Client: My target is a DUF4440 domain-containing protein from Bacteroidota.

Target sequence: MKPTYLLTLLALAFCFSTTAQTCLTEASIKALDAQWEEKNLNPEPEFFKNILSDNFTWIHNHVSSVDNKESVVKRAERQVANDGSNTRSRIQSEVKVAITGKTAIVTGYTIVDRGPTPIKYHFMRTYVEVDGKCLLVGNHTMAIPEEE

Starting design, an 89-residue minibinder: SLKKLYRKFAFSKNPYLKFFASKLVNKAEDEDDDPEADQILRQLYEEYSNSNGDPKEIKEASKSLVNKYLGGGDEFDFDDDDIDDFFND

A model of the two together, with the target as the first chain:
Amino acid sequence: MKPTYLLTLLALAFCFSTTAQTCLTEASIKALDAQWEEKNLNPEPEFFKNILSDNFTWIHNHVSSVDNKESVVKRAERQVANDGSNTRSRIQSEVKVAITGKTAIVTGYTIVDRGPTPIKYHFMRTYVEVDGKCLLVGNHTMAIPEEE
Amino acid sequence: SLKKLYRKFAFSKNPYLKFFASKLVNKAEDEDDDPEADQILRQLYEEYSNSNGDPKEIKEASKSLVNKYLGGGDEFDFDDDDIDDFFND
């Protein structure tokens, strides 16, 4: 095999390997998780219909209430119809992404201001890539107690 | 301060306590200068924060206490959707 053909074959193989896993990267998952926070501040029902898996589960800190996809979409629809919510801001910090196979685990903190005092939550969200699309399949949020 | 006392509700097993406490503190003019709001918030905490009582009874008692401070008008008629929206963590 001539050296010229070998270099050409290696270049083609390199080009093909660079097109995989476009949604399942640290940068894209951080951006998607930031959109999750933004849409929980400024709801858009179509966003939730598109990002949530059909078996999505959210375990809330408050009384261990559990949401599914339908309840999240319904809440967003109510909030739009009522001109929003009582949430003033949602600010993320210390966001970390761990990718294994087709799964991304996102952890971090969100400071949610609903008055009178902002509350800091520790979260773990699970995204799964399915047919080239990254879906949110799980969310668990817990309040962090303040030391006195 | 009212804000320090409110943060103690973060671990309440009853969502209505947290919701009504938030409405009370948001309405208070000054967190250190409102002894009526402080008294009501302390009463909510002491009587209900660790209660295993009926959540519906705690809801109505909390609403009644807070509405006395808020002036008791029809404009303070909160429903379950308002509470659900509040807990979007």

How does it sit?

Consultant: Every structure and outcome here is computed, with effects inferred by comparing predicted interfaces, and nothing is measured. The binder's first two helices lie against target loops around Pro116 and Pro145. Its acidic fifth helix forms salt bridges with target Arg75 and Arg78, and its terminal Asp89 sits among target His60, His62, Tyr121 and Thr141.

Client: With that as the parent sequence, what about Asp85Ser/Phe86Ser? Asp85 pairs with target Arg78, and Phe86 rests on target Arg114.

Consultant: Predicted binding is essentially unchanged. Ser86 only grazes target Arg114, but Ser85 hydrogen-bonds to it through the backbone, and binder Asn88 reaches target Gln79. These gains may offset the lost salt bridges, which include binder Asp84's to target Arg75.

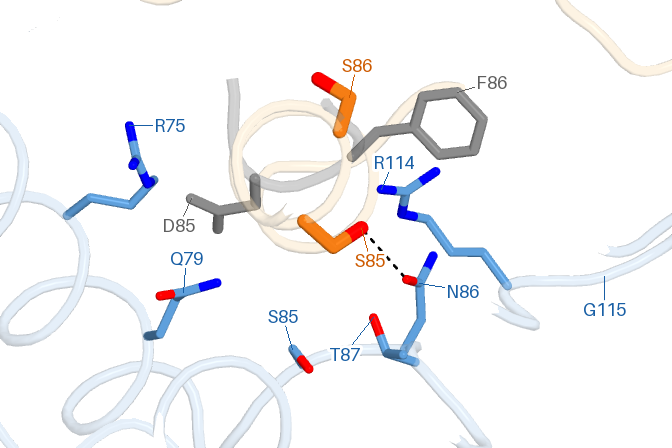
Asp85Ser/Phe86Ser near target Gln79 and Arg114, with old side chains gray, new ones orange and target residues blue. Here and below, any dashes link polar atoms that lie close in one sampled model; some don't hold up in repeat predictions, and the text doesn't count them.

Client: And Asp84Phe/Asn88Thr? Asp84 bridges target Arg75 and Arg78, while Asn88 hydrogen-bonds to target Asn40 and Arg90.

Consultant: This mutant is probably disfavored by the calculation. No reliable pose emerges, so reasons are tentative: phenylalanine cannot form salt bridges, and threonine may not reach as far as asparagine.

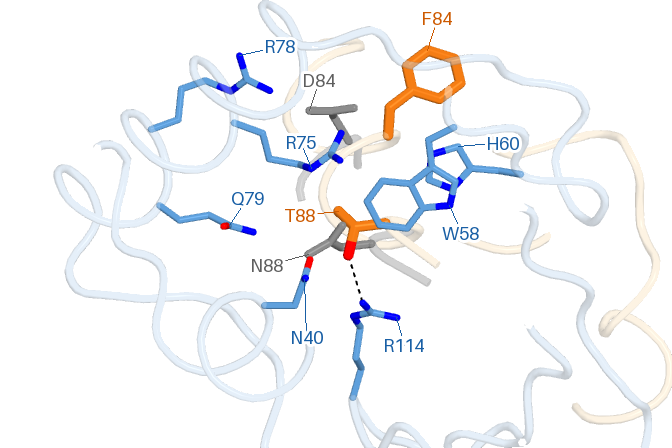
Asp84Phe/Asn88Thr with target Asn40, Arg75 and Arg78.

Client: Next is Tyr6His/Ser22Phe/Asp84Asn/Asp85Ser. Tyr6 lies against target Pro116, Ser22 brushes it, and both aspartates pair with target arginines.

Consultant: It is predicted to bind more weakly, and its placement is uncertain. Removing two negative charges opposite arginines is a plausible cause, though the other edits could contribute.

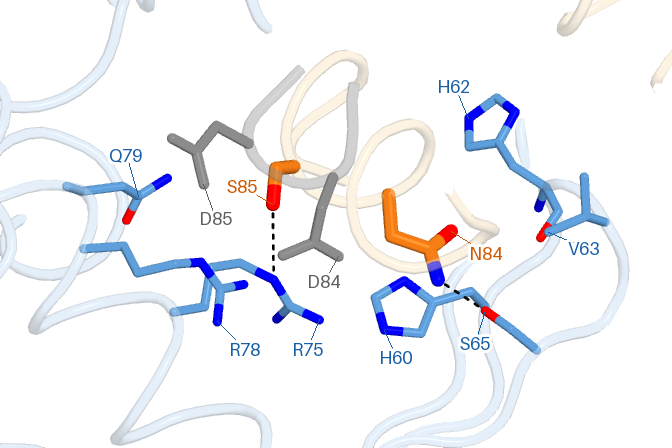
Asp84Asn/Asp85Ser with target Arg75, Arg78 and Gln79.

Client: What about Arg7Pro/Asn14His? Arg7 touches target Thr117 and forms a salt bridge with target Glu146; Asn14 has no lasting contact.

Consultant: The calculation rates it level with the parent sequence. The binder shifts, Pro7 makes no consistent contact, and His14 skims target His62. Proline usually disrupts helices, and the contacts don't explain why it is tolerated here.

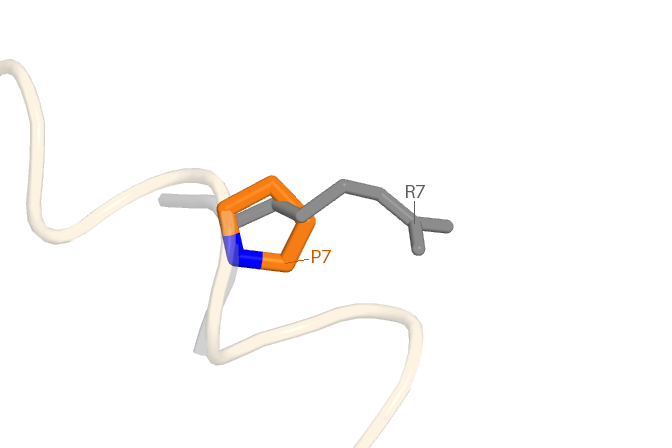
Arg7Pro, with the old binder laid onto the new pose and no target residue near enough to draw.

Client: Consider Lys3Arg/Arg7Gln/Val25Arg/Phe86Ala. Lys3 grazes target Pro116 and Thr117, Arg7 pairs with target Glu146, Val25 meets target Pro116, and Phe86 covers target Arg114.

Consultant: These edits are predicted to impair binding, leaving no dependable pose. Positions 7 and 86 have already tolerated replacement, so I suspect the long, charged Arg25 beside the target's proline, but nothing isolates it.

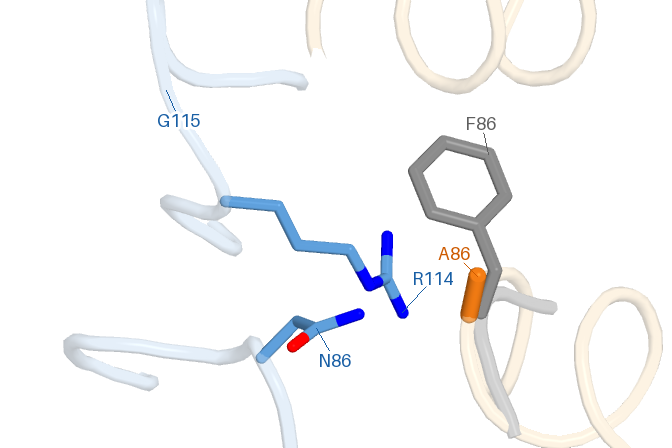
Phe86Ala beside target Arg114 and Gly115.

Client: How about Asn26Ser/Asp89Glu? Asn26 lightly touches target Arg88 and Pro116, and Asp89 hydrogen-bonds to target His60, Asn61, Arg90 and Thr141.

Consultant: It makes no appreciable difference to predicted binding. Ser26 stays peripheral. Glu89 keeps those bonds except the one to target His60, and binder Asn88 gains one to target Arg75. The pocket apparently accommodates a longer acid.

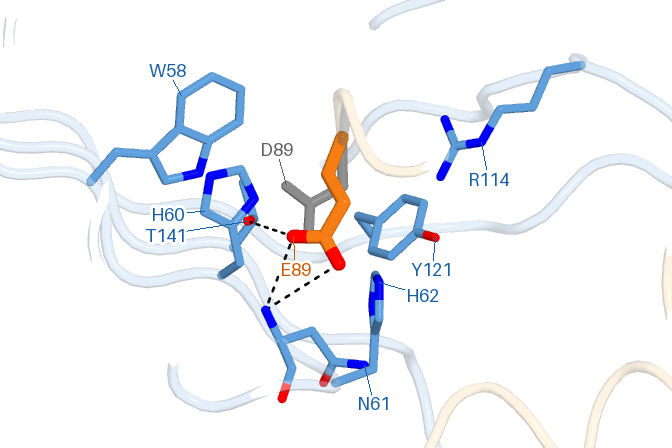
Asp89Glu among target His60, Asn61, Tyr121 and Thr141.

Client: Then Lys3Tyr/Asp81Trp/Phe87Lys/Asp89Leu? Lys3 is at the interface's edge, Asp81 pairs with target Arg78, Phe87 leans on target His62, and Asp89 fills that pocket.

Consultant: The calculation disfavors this mutant and cannot place it convincingly. Leucine has no side-chain hydrogen bonds to offer the pocket, and losing two acids while introducing Lys87 may suit the target's arginines poorly.

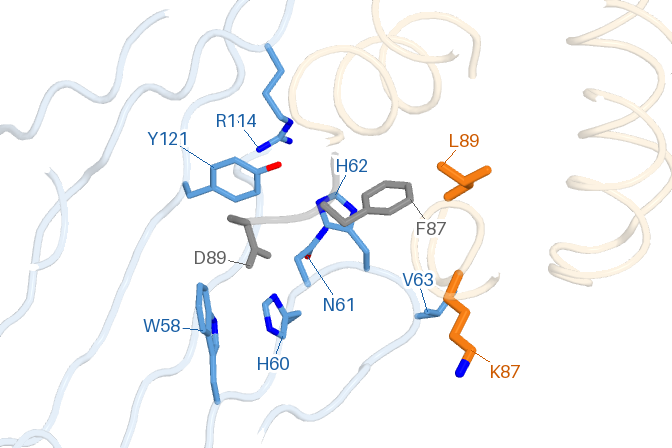
Phe87Lys/Asp89Leu laid onto the parent sequence's pose, near target His60, His62 and Tyr121.

Client: What of Lys3Ile/Tyr6His/Asn14Ile/Pro15Ser? Lys3 and Tyr6 face the target's Pro116 loop, while the other two make no regular contact.

Consultant: Weaker binding is predicted, without a trustworthy pose. Histidine may cover the target's proline less well than tyrosine, or the edits at 14 and 15 may disturb the start of the binder's second helix.

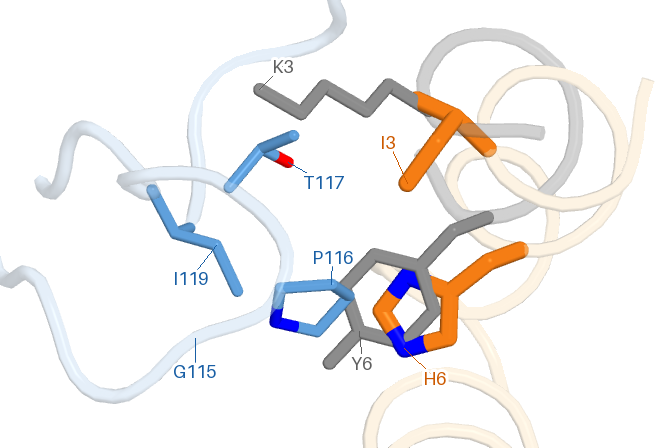
Lys3Ile/Tyr6His by target Pro116, Thr117 and Ile119.

Client: And Phe11Asp/Asp81Tyr/Asp84Glu/Asp89His? Phe11 sits on target Pro145, Asp81 and Asp84 engage the target's arginines, and Asp89 occupies the pocket.

Consultant: This combination is disfavored by the calculation, and the pose is unresolved. Glu84 preserves the charge, but Asp11 puts an acid against a nonpolar ring, Tyr81 gives up a salt bridge, and His89 may crowd the pocket.

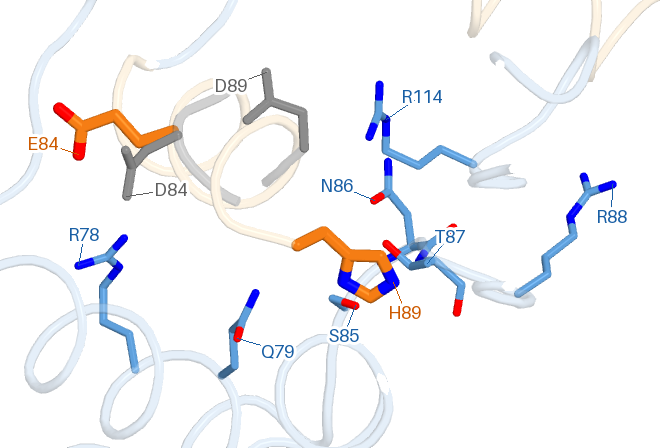
Asp84Glu/Asp89His laid onto the parent sequence's pose, near target Arg78, Gln79 and Arg114.

Client: What about just Phe11Met/Asp84Ser? That changes the ring on target Pro145 and the acid between target Arg75 and Arg78.

Consultant: The pair is predicted to impair binding, again with no firm placement. Methionine is hydrophobic but lacks a flat face, and serine is short and uncharged. Either loss could be responsible.

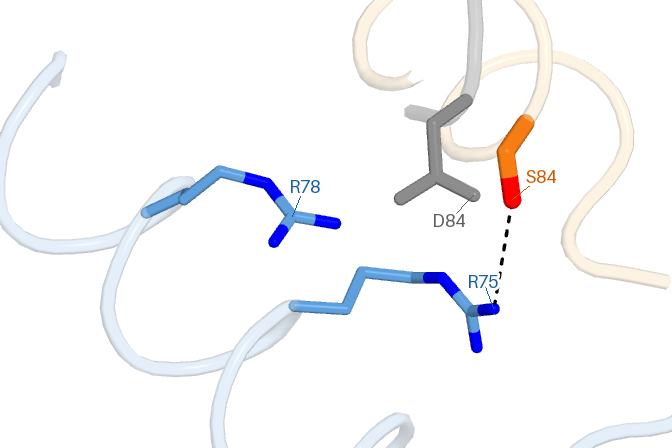
Asp84Ser opposite target Arg75 and Arg78.

Client: Take Lys3Ser/Asp81Tyr/Asp84Tyr/Phe86Leu. Lys3 skims target Thr117, both aspartates pair with target Arg78, and Phe86 lies along target Arg114.

Consultant: It is predicted to bind more weakly, and no clear pose forms. Tyrosines can stack against arginine, but here they may be poor substitutes for charge pairing.

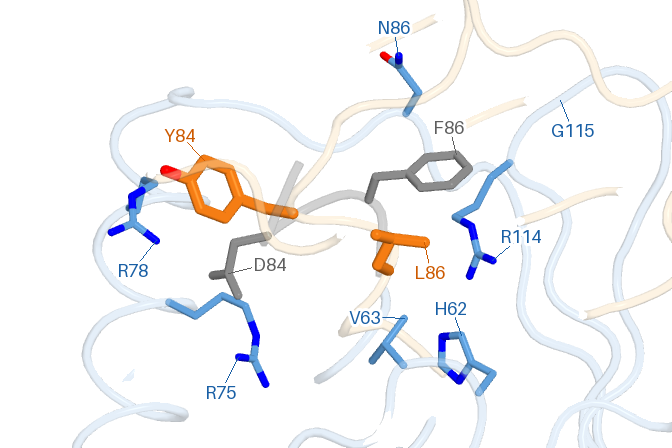
Asp84Tyr/Phe86Leu with target Arg75, Arg78 and Arg114.

Client: What about Phe86Tyr/Phe87Ala? Those rings touch target Arg114 and His62, respectively.

Consultant: This mutant is predicted to bind far more tightly and becomes the parent sequence. Tyr86 stays on target Arg114 and adds a hydrogen bond to the backbone of target Gly115, while Ala87 has no stable contact. Binder Tyr6 also bonds to that glycine and meets target Ile119. The new hydroxyl may secure the loop, or removing a bulky ring may let the binder settle; the two effects can't be separated.

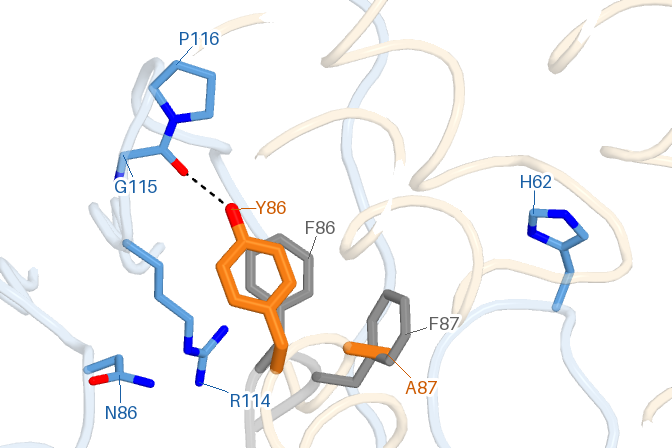
Phe86Tyr/Phe87Ala near target His62, Arg114 and Gly115.

Client: From there, Phe11Leu/Asp89Gln? Phe11 now spans target Ala143, Ile144 and Pro145, and Asp89 bonds to target Asn61, Arg90 and Thr141.

Consultant: The calculation strongly disfavors it and finds no reliable pose. Leucine may cover that patch less fully. Glutamine could also fit poorly, although the similarly sized glutamate was tolerated earlier.

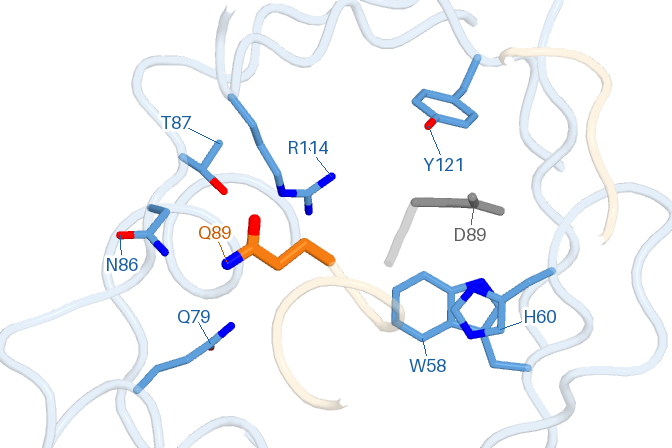
Asp89Gln laid onto the parent sequence's pose, near target His60, Arg114 and Tyr121.

Client: And Lys3Arg/Arg7Lys/Ala10Gln/Asp81Ile? Lys3 and Arg7 contact target Thr117, Arg7 also binds target Glu146, Ala10 meets target Asn61 and Ile119, and Asp81 touches target Arg78.

Consultant: Much weaker binding is predicted, with the placement in doubt. The first two edits keep their charge, so likelier causes are glutamine crowding the alanine's space or isoleucine removing an acid beside the target's arginine.

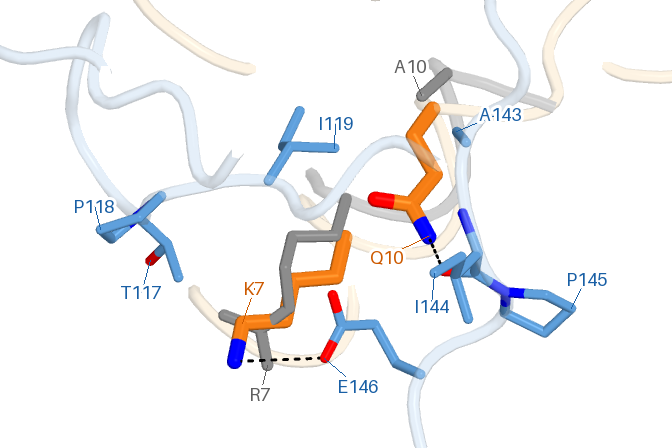
Arg7Lys/Ala10Gln with target Thr117, Ile119 and Glu146.

Client: How does Tyr6Phe/Pro15Glu/Lys18Leu/Asp89Asn fare? Tyr6 bonds to target Gly115, and Pro15 has no persistent contact. Lys18 touches target Ile119 and Tyr121, close to target Arg114, and Asp89 is in its pocket.

Consultant: It is predicted to improve binding, so all these edits enter the parent sequence. Phe6 loses the hydrogen bond but still lies on target Pro116, Thr117 and Ile119. Glu15 and Leu18 both meet target His62, with Leu18 retaining target Ile119. Asn89 hydrogen-bonds to target His60, Asn61 and Thr141. Removing a positive charge near target Arg114 plausibly helps, though no edit earns the credit alone.

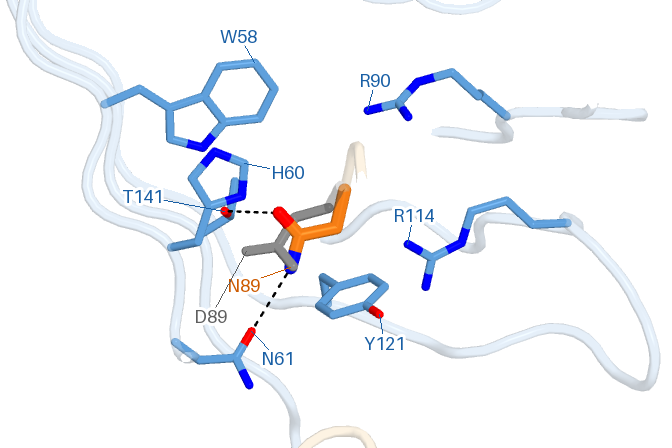
Asp89Asn among target His60, Asn61, Arg90 and Thr141.

Client: What about Ala10Val/Asn14His/Ser22Glu/Glu29Lys? Ala10 sits against target Ile119, Asn14 brushes target His62 and Ser64, Ser22 grazes target Gly115 and Pro116, and Glu29 makes no lasting contact.

Consultant: This set is predicted to impair binding greatly. Val10 keeps the alanine's contacts, His14 bonds to target Ser64, and Glu22 rests on target Pro116. However, binder Phe11, Asn26 and Asn88 lose touch with target Ile144, Pro116 and Asn40, respectively. Added bulk may push the binder slightly out of place.

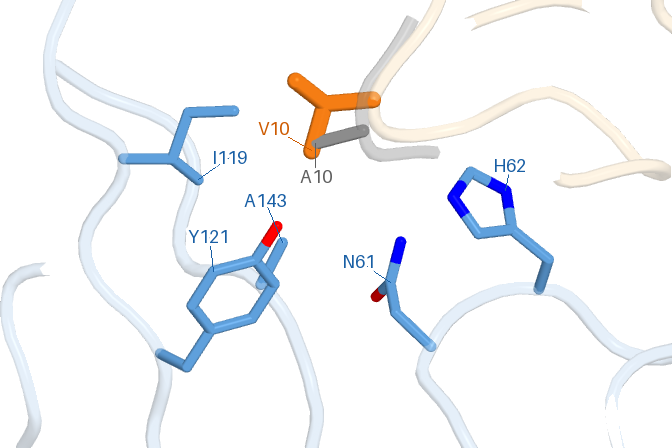
Ala10Val near target Asn61, Ile119 and Ala143.

Client: And Phe6Tyr/Glu47Ile? Phe6 covers target Pro116, Thr117 and Ile119, while Glu47, in the binder's third helix, has no consistent target contact.

Consultant: The mutant is strongly disfavored by the calculation. Tyr6 keeps that packing and regains its bond to target Gly115, and Ile47 stays clear of the interface, so the contacts don't explain the drop. Isoleucine might unsettle the binder's own fold.

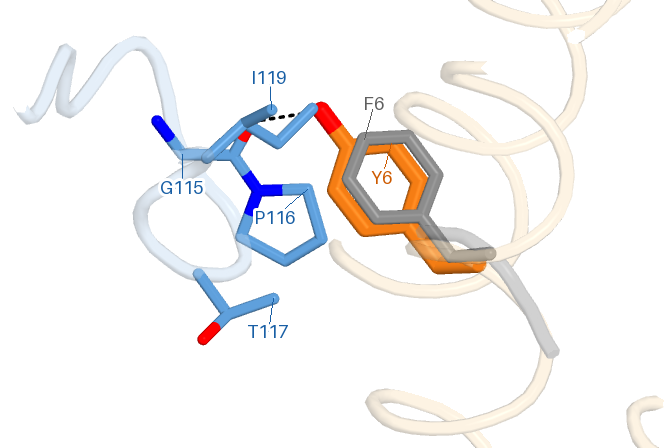
Phe6Tyr beside target Gly115, Pro116, Thr117 and Ile119.

Client: Which design is best overall?

Consultant: The one carrying Tyr6Phe/Pro15Glu/Lys18Leu/Phe86Tyr/Phe87Ala/Asp89Asn. It has a confidently modelled interface and is predicted to bind far more tightly than the starting design.

Final sequence: SLKKLFRKFAFSKNEYLLFFASKLVNKAEDEDDDPEADQILRQLYEEYSNSNGDPKEIKEASKSLVNKYLGGGDEFDFDDDDIDDYANN

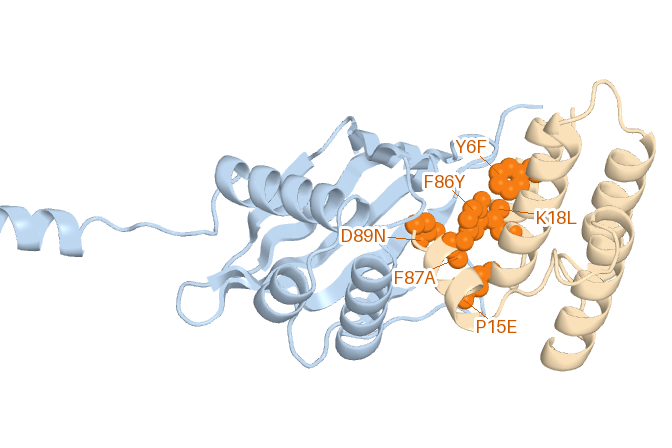
The final complex, with the target pale blue, the binder pale orange and side chains that differ from the start as orange spheres.

Client: So what does this target want from a binder?

Consultant: The predictions favor nonpolar packing from the first two helices: Phe6 and Val25 on target Pro116, a small Ala10 and hydrophobic Leu18 on target Ile119, and an aromatic Phe11 over target Ala143 to Pro145. At the other end, they favor Asp81 and Asp84 facing the target's arginines, Tyr86 on target Arg114 and Gly115, and a small residue at 87. Position 89 suits asparagine, aspartate or glutamate, which hydrogen-bond within the pocket around target His60 and Thr141.

They argue against replacing Phe11, Asp81 or Asp84, enlarging Ala10, or putting leucine, histidine or glutamine at 89. Positive charge near target Arg114 also looks best avoided. Since every mutant combines edits, these preferences for individual positions remain inferences.